# Side-chain replacements in a nanobody against an MBL fold metallo-hydrolase

The target was an MBL fold metallo-hydrolase from Bacteroidota, possibly a single domain of the protein. The modelled site comprised helical surface and a loop near the C-terminus.

Target sequence: MVHSLKNDSIGNFRVIETPGHSAGHISLFRERDGVLIIGDAATNMNLLTTVPGLGLPPKIFTSDQQQNIRSLQKLAGLNPSMICFGHGPVMRNTDRKFEQFAAKCVSWFNS

Starting nanobody (VHH) sequence: QVQLVESGGGSVQAGGSLRLSCAASGSISSILVMGWFRQAPGKEREGVAALIPGSGVAYYADSVKGRFTVSLDNAKNTVYLQMNSLKPEDTALYYCAADTDVTSFRSNGSDIAYWGQGTQVTVSA

Structure prediction before any mutation:
Amino acid sequence: MVHSLKNDSIGNFRVIETPGHSAGHISLFRERDGVLIIGDAATNMNLLTTVPGLGLPPKIFTSDQQQNIRSLQKLAGLNPSMICFGHGPVMRNTDRKFEQFAAKCVSWFNS
Amino acid sequence: QVQLVESGGGSVQAGGSLRLSCAASGSISSILVMGWFRQAPGKEREGVAALIPGSGVAYYADSVKGRFTVSLDNAKNTVYLQMNSLKPEDTALYYCAADTDVTSFRSNGSDIAYWGQGTQVTVSA
């Protein structure tokens, strides 16, 4: 079996546990350049209109939305420079817009 | 351990202003949210305002929106609550709160890790 050295060179990604969309959901973060492969915790495209823009996946596809929102705060704390999504274009995280998006997902003072 | 020390409470007539301060100290590098809750006698504690230090994003309860402003002095690790156009309904014990989990700032804040001891605000008609 070719056991790749890609854990050393392409394996610069750290696994981040980000449950919510599914119980075992993970995201991948490369610390040297701040690239985040977010998985399904967020989208950068409206899934109905295909218009680009940060959003949560629809609630009906997410097993625990509150946990997903907590996972988004964990990811925002990494201050990623660039985010790759399963849906929508790659986003450069200028002006802390991912952190602002994650904060807006919180149900402040209301439960 | 994080310590929160409030100041600035007092008595004022309706229409007046007060500014509350909350100085944070200790292991504050992990704090992701700071803000204010209040509790009037016989009522459940409720959220007033919150701020995310890194982005400066602020949120307000509907009852205070437009009258209260939360702000942060990063150099002093101090969060402020400017309260203008005060009403008798604003009379309460005001608590500073902080946590490492932004989602804890909901409802009465029962999941919040760090609290001040509170400062009384009294607004007379």
């Amino acid at each position: 079996m070719v056991h790749s050295l890609k854990n050393d060179s392409i394996g610069n990604f750290r696994v981040i546990e980000t449950p919510g969309h599914s119980a075992g959901h993970i995201s991948l973060f490369r610390e040297r350049d701040g690239v985040l492969i977010i998985g399904d915790a967020a989208t950068n495209m409206n899934l109905l209109t295909t218009v680009p823009g940060l959003g949560l996946p629809p609630k009906i596809f997410t097993s625990d939305q509150q946990q997903n929102i907590r996972s988004l705060q964990k990811l925002a704390g990494l201050n990623p420079s660039m985010i790759c999504f399963g849906h929508g274009p790659v986003m450069r995280n200028t002006d802390r817009k991912f952190e602002q998006f994650a904060a807006k997902c919180v149900s402040w003072f209301n439960s | 351990q994080v310590q929160l020390v409030e100041s600035g409470g007092g008595s004022v007539q309706a229409g007046g202003s007060l500014r509350l301060s909350c100085a944070a100290s200790g292991s504050i590098s992990s704090i992701l949210v700071m803000g204010w809750f209040r509790q009037a006698p016989g009522k459940e504690r409720e959220g007033v305002a919150a701020l995310i230090p890194g982005s400066g994003v602020a949120y307000y309860a509907d009852s205070v929106k437009g009258r209260f402003t939360v702000s942060l002095d990063n150099a002093k690790n101090t969060v402020y609550l400017q309260m203008n156009s005060l009403k008798p309904e604003d009379t309460a014990l005001y608590y500073c709160a902080a946590d490492t989990d932004v989602t804890s700032f909901r409802s009465n804040g029962s999941d919040i890790a760090y609290w001040g001891q509170g400062t009384q605000v009294t607004v007379s008609a």

Residues are numbered sequentially along each chain, not by an antibody scheme. All structures and changes in binding were computed, and none was measured experimentally.

In the starting model, binder Val33, Ala50, Ile52, Tyr59 and Phe105 surrounded target Trp108, while framework Phe37 lay against target Phe109. In CDR3, Asp101 formed a salt bridge with target Arg70. Each design was compared with its parent, the best design up to that point.

## V57N, T103H and S107Y

Predicted affinity fell with V57N, T103H and S107Y. In the parent, binder Val57 grazed target Gln100, Thr103 rested on target Ile69, and binder Ser107 shared a backbone hydrogen bond with target Phe109. The variant could not be placed reliably, so its contacts offered no explanation.

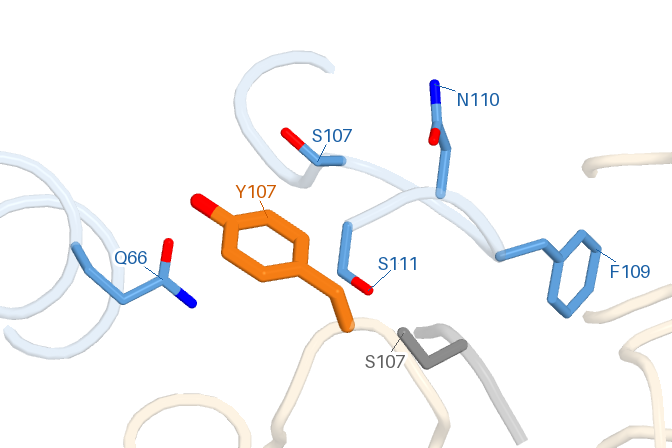
S107Y is overlaid on the parent's pose, with the old side chain gray, the new one orange, and target Gln66, Ser107, Phe109 and Asn110 blue. These views use one predicted model apiece and draw its polar contacts as dashes; the text goes by what most predictions agree on, which may be fewer bonds.

## S55D, Y59V and R106E

Combining S55D, Y59V and R106E lowered predicted affinity and left the pose uncertain. Binder Tyr59 had lain against target Trp108, whereas Ser55 and Arg106 had made only glancing contacts. The shift toward negative charge may have mattered, but it could not be separated from the loss of the ring.

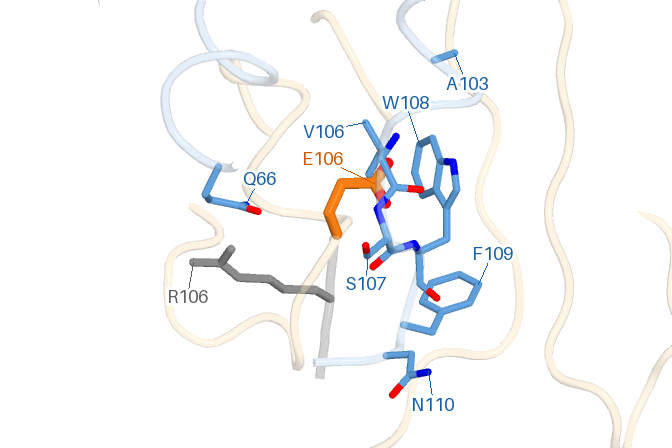
R106E is superimposed on the parent's pose near target Gln66, Ser107 and Phe109.

## I52L, S55D and R106Y

With I52L, S55D and R106Y, predicted affinity fell, and no dependable pose emerged. Binder Ile52 had contacted target Ala103 and Trp108, a fit that leucine's different branching could disturb. The two more peripheral replacements may also have contributed.

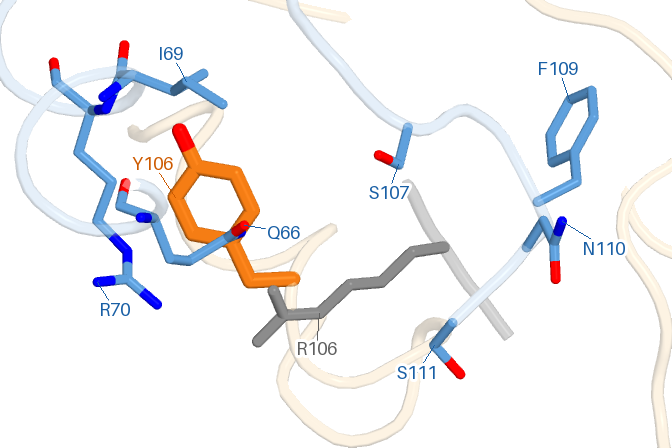
R106Y is laid onto the parent's pose beside target Gln66, Ser107 and Phe109.

## S107Y

S107Y alone reduced predicted affinity. Binder Ser107 had bonded to target Phe109 through its backbone, which tyrosine could in principle also do, yet the variant had no reliable pose. The bulky ring may have hindered the close approach of the two chains.

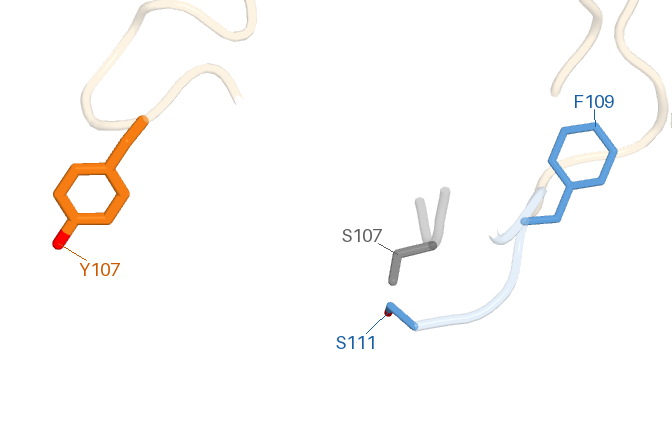
S107Y is overlaid on the parent's pose with target Phe109 and Ser111.

## S55N and D101E

The pair S55N and D101E brought a fall in predicted affinity, and the starting design remained the parent. Binder Ser55 had brushed target Arg96, and Asp101 had paired with target Arg70. Glutamate keeps the charge but reaches farther, which might misalign that salt bridge, although the uncertain pose left either replacement suspect.

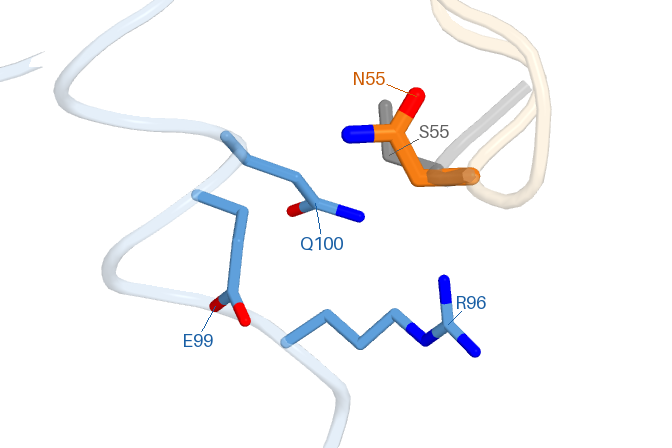
S55N is superimposed on the parent's pose near target Arg96, Glu99 and Gln100.

## Y59I

Predicted affinity rose with Y59I, and this design became the parent. Binder Ile59 contacted target Trp108 as tyrosine had, while Thr103 lost its contact with target Ile69. These contacts did not explain the gain, though a compact aliphatic side chain may fit more easily beside the indole ring.

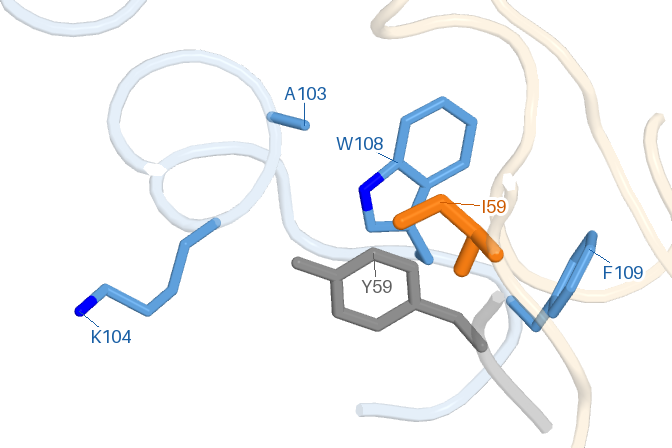
Y59I is shown with target Ala103, Lys104, Trp108 and Phe109.

## L32A, V57I and I59V

L32A, V57I and I59V together raised predicted affinity, and all were carried forward. Binder Val59 reached target Phe109 as well as Trp108. Ile57 covered target Glu99, Gln100 and Ala103, as valine had in the parent, and binder position 32 made no steady contact before or after.

Elsewhere, binder Ile52 gained contact with target Ala103, and Ser55 with target Ala76. This suggested a closer seating of CDR2, but no single replacement could be credited.

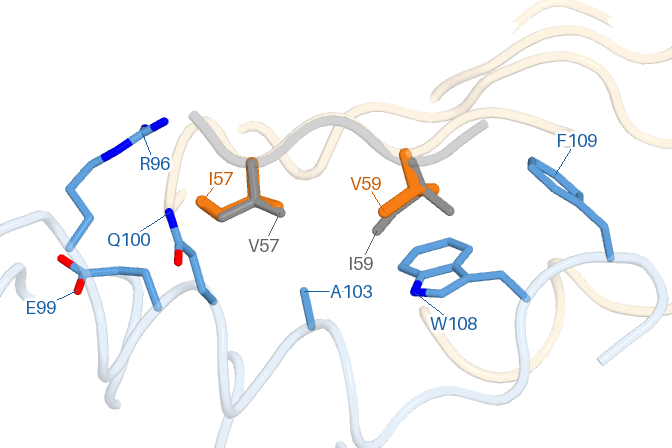
V57I and I59V are shown with target Glu99, Gln100, Ala103, Trp108 and Phe109.

## I52M and V59Y

Predicted affinity declined after I52M and V59Y. Binder Met52 kept isoleucine's contacts with target Ala103 and Trp108, while Tyr59 retained target Trp108 but lost Phe109. That loss was consistent with a preference for a smaller branched residue at 59, although methionine's flexibility may also have carried a cost.

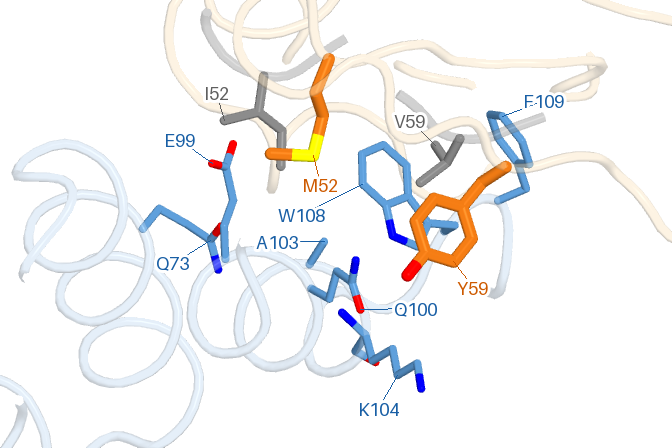
I52M and V59Y appear beside target Ala103, Trp108 and Phe109.

## V33T, G56I and D101N

V33T, G56I and D101N caused a large fall in predicted affinity, with no trustworthy pose. Threonine introduced a hydroxyl where binder Val33 had met target Trp108, and asparagine removed the charge that had paired with target Arg70. Isoleucine added bulk at Gly56, which had only skimmed target Arg96. Any of these could have been responsible.

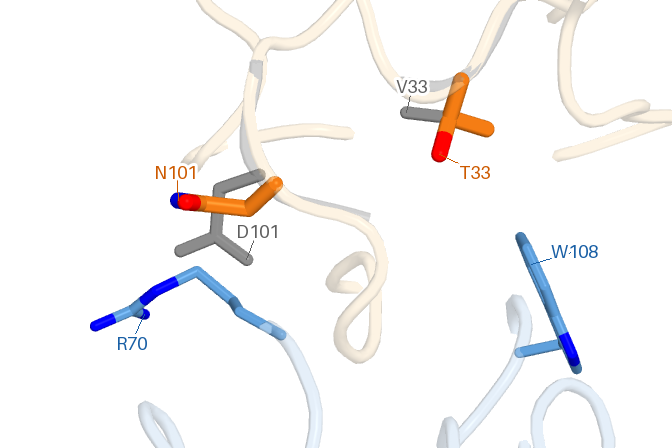
D101N and V33T are overlaid on the parent's pose with target Arg70 and Trp108.

## S55T, G56R and V59Y

Predicted affinity dropped sharply with S55T, G56R and V59Y, and the pose became unreliable. In the parent, binder Ser55 sat against target Ala76 and Glu99, with a backbone hydrogen bond to target Arg96. Arginine at binder position 56 may have repelled that arginine or strained the loop, and tyrosine may again have forfeited Val59's contact with target Phe109.

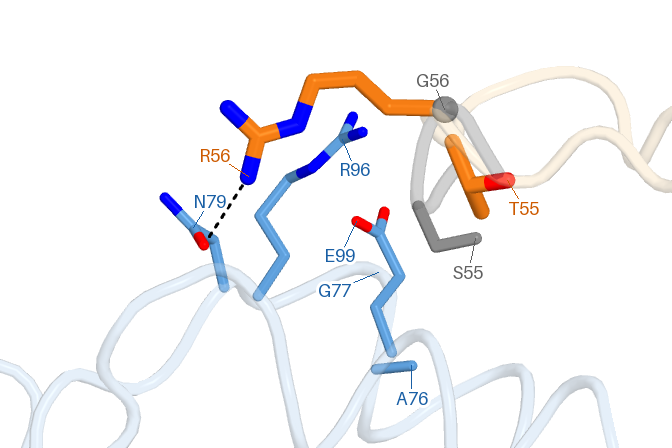
S55T and G56R are shown near target Ala76, Arg96 and Glu99.

## P53T and T103L

P53T and T103L produced a large rise in predicted affinity, and both entered the parent. Binder Thr103 had touched and hydrogen-bonded to target Gln66. Leucine gave up that bond but packed across target Gln66, Ile69, Arg70 and Val106, where aliphatic side chains and the carbon stems of polar ones offer a nonpolar surface.

Nearby, binder Arg106 took over from binder Ser107 in the backbone hydrogen bond with target Phe109. It also came to rest on target Val106 and bonded to its backbone. Binder position 53 had no steady contact in either design, making leucine the likelier contributor, but removing proline could also have helped by reshaping CDR2.

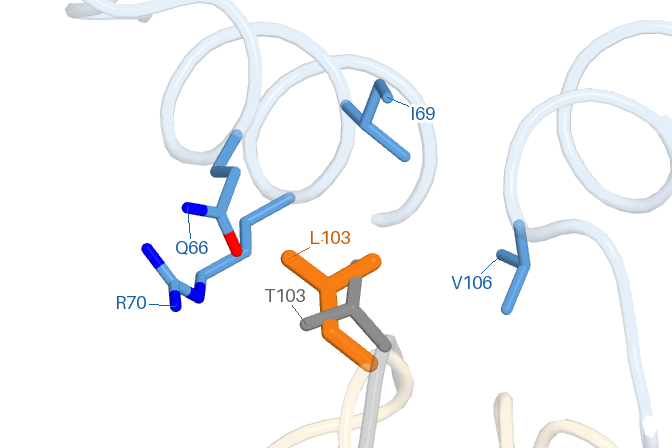
T103L is shown among target Gln66, Ile69, Arg70 and Val106.

## I57P

I57P lowered predicted affinity steeply and left no reliable pose. Binder Ile57 had lain along target Glu99, Gln100 and Ala103. Proline has less reach, lacks an amide hydrogen and restricts the backbone, so it probably disturbed both this packing and the shape of CDR2.

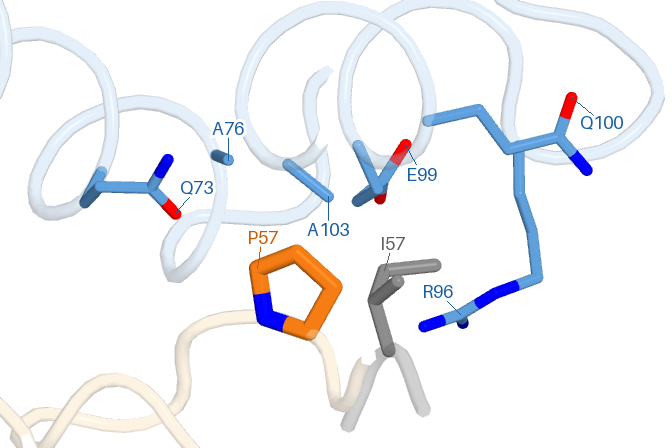
I57P appears with target Arg96, Glu99, Gln100 and Ala103.

## I52A

A large fall in predicted affinity followed I52A. Binder Ile52 had spanned target Ala103 and Trp108, whereas the alanine variant could not be placed with confidence. A lone methyl group was presumably too small to fill the space between the target's helix and its tryptophan.

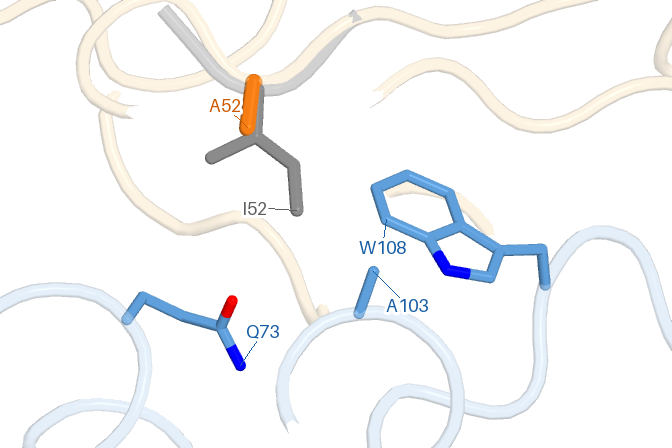
I52A is laid onto the parent's pose with target Gln73, Ala103 and Trp108.

## S55Q and L103D

With S55Q and L103D, predicted affinity fell far below the parent's, and the pose was uncertain. Aspartate would put a charge on the patch that binder Leu103 had covered, including target Ile69 and Val106, where shedding water is likely costly. Glutamine may also have crowded the space Ser55 occupied by target Ala76 and Glu99.

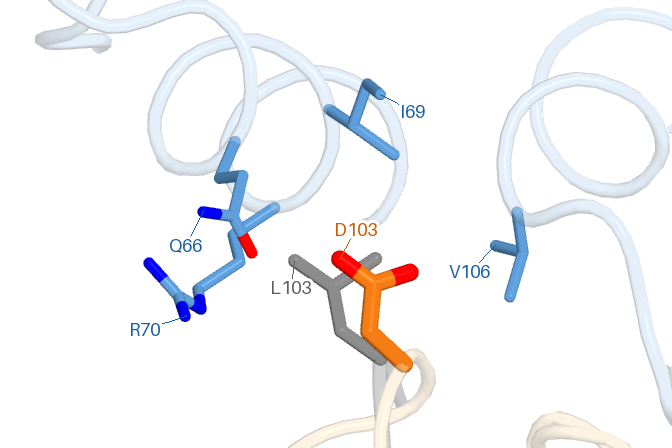
L103D is overlaid on the parent's pose among target Gln66, Ile69, Arg70 and Val106.

## S55A, V102Y and L103E

S55A, V102Y and L103E greatly reduced predicted affinity, giving no dependable pose. Binder Ser55 lost its hydroxyl, and a large ring replaced Val102, which had fitted against target Gln73 and Val106. Glutamate might have paired with target Arg70, but any such benefit was apparently outweighed by the loss of leucine or by the other replacements.

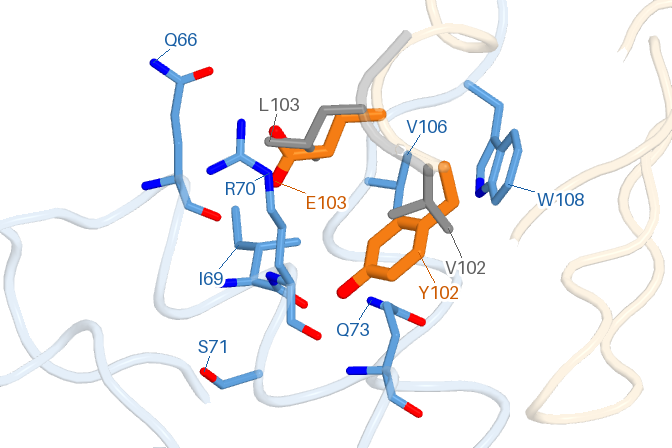
V102Y and L103E are superimposed on the parent's pose near target Ile69, Arg70, Gln73 and Val106.

## S55R and V59N

Predicted affinity fell markedly with S55R and V59N, and the new contacts could not be established. Arginine brought bulk and like charge to where binder Ser55 had approached target Arg96. Asparagine put a polar amide where Val59 had met target Trp108 and Phe109. Both were plausible causes.

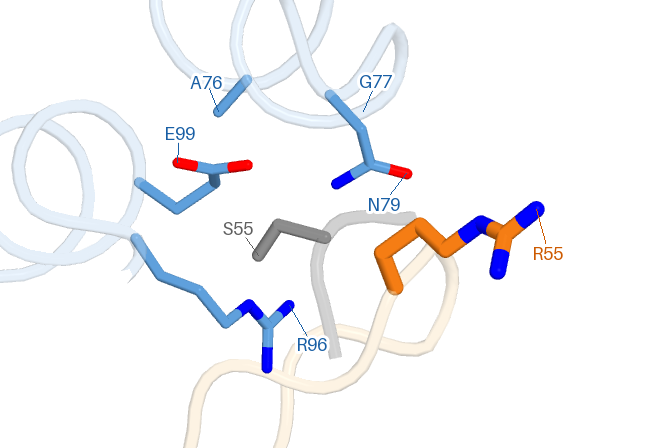
S55R is laid onto the parent's pose beside target Ala76, Arg96 and Glu99.

## S55L, D101N and L103R

S55L, D101N and L103R led to a steep fall in predicted affinity and an unreliable pose. The binder lost Asp101's charge pairing with target Arg70, and a positive side chain replaced Leu103 beside that same residue, possibly turning attraction into repulsion. Leucine may also have been too large for Ser55's place by target Ala76.

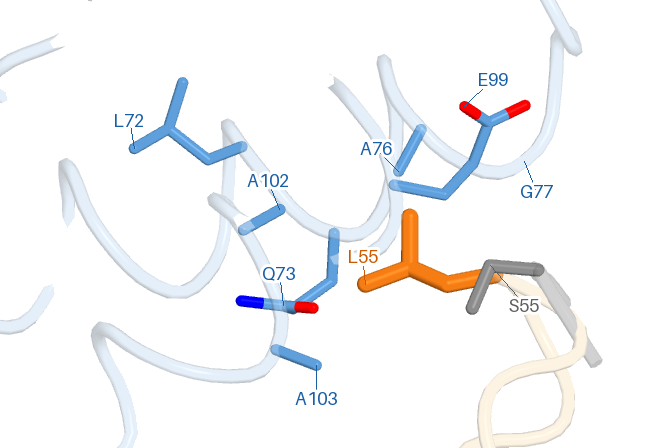
S55L is overlaid on the parent's pose with target Gln73, Ala76 and Glu99.

## V33R and S107N

After V33R and S107N, predicted affinity dropped heavily, and no pose was convincing. Binder Val33 had pressed against target Trp108, whereas binder Ser107 now only grazed target Phe109 and Asn110. A long, charged residue in the hydrophobic cluster was the likelier cause, though it was not tested alone.

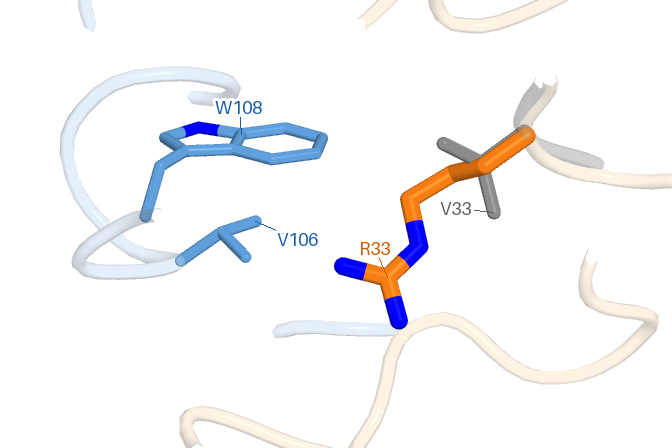
V33R is superimposed on the parent's pose near target Val106 and Trp108.

## The design carrying L32A, P53T, V57I, Y59V and T103L

The best design carried L32A, P53T, V57I, Y59V and T103L relative to the start. Its predicted affinity was far higher, and its interface was modelled with confidence.

Final sequence: QVQLVESGGGSVQAGGSLRLSCAASGSISSIAVMGWFRQAPGKEREGVAALITGSGIAVYADSVKGRFTVSLDNAKNTVYLQMNSLKPEDTALYYCAADTDVLSFRSNGSDIAYWGQGTQVTVSA

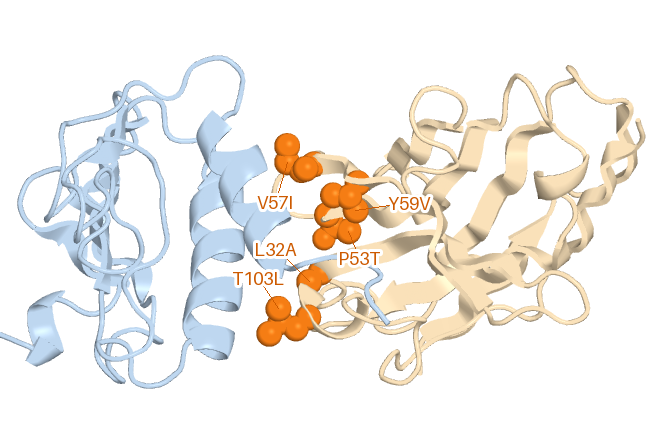
The whole final complex is shown with the target pale blue, the binder pale orange, and side chains that differ from the start as orange spheres.

## What the predictions favor

The predictions favored a hydrophobic cradle for target Trp108 and Phe109, built from binder Val33, Phe37, Ala50, Ile52, Val59 and Phe105. Position 52 needed more bulk than alanine. At 59, isoleucine outperformed tyrosine, and valine served well in combination with other replacements. Binder Ile57 extended the packing onto the target helix, where proline was strongly disfavored.

In CDR3, the preferred arrangement was an acidic Asp101 opposite target Arg70, a compact Val102, and a nonpolar Leu103 over target Ile69 and Val106. Backbone hydrogen bonds from binder Phe105 and Arg106 secured the target's C-terminal loop, and tyrosine at binder position 107 was unfavorable in the starting design.

The predictions also argued against charge at binder position 103, polar residues at 33 or 59, neutralizing Asp101, and enlarging Ser55, Gly56 or Val102. These cautions are less certain because they came from designs with several replacements at once.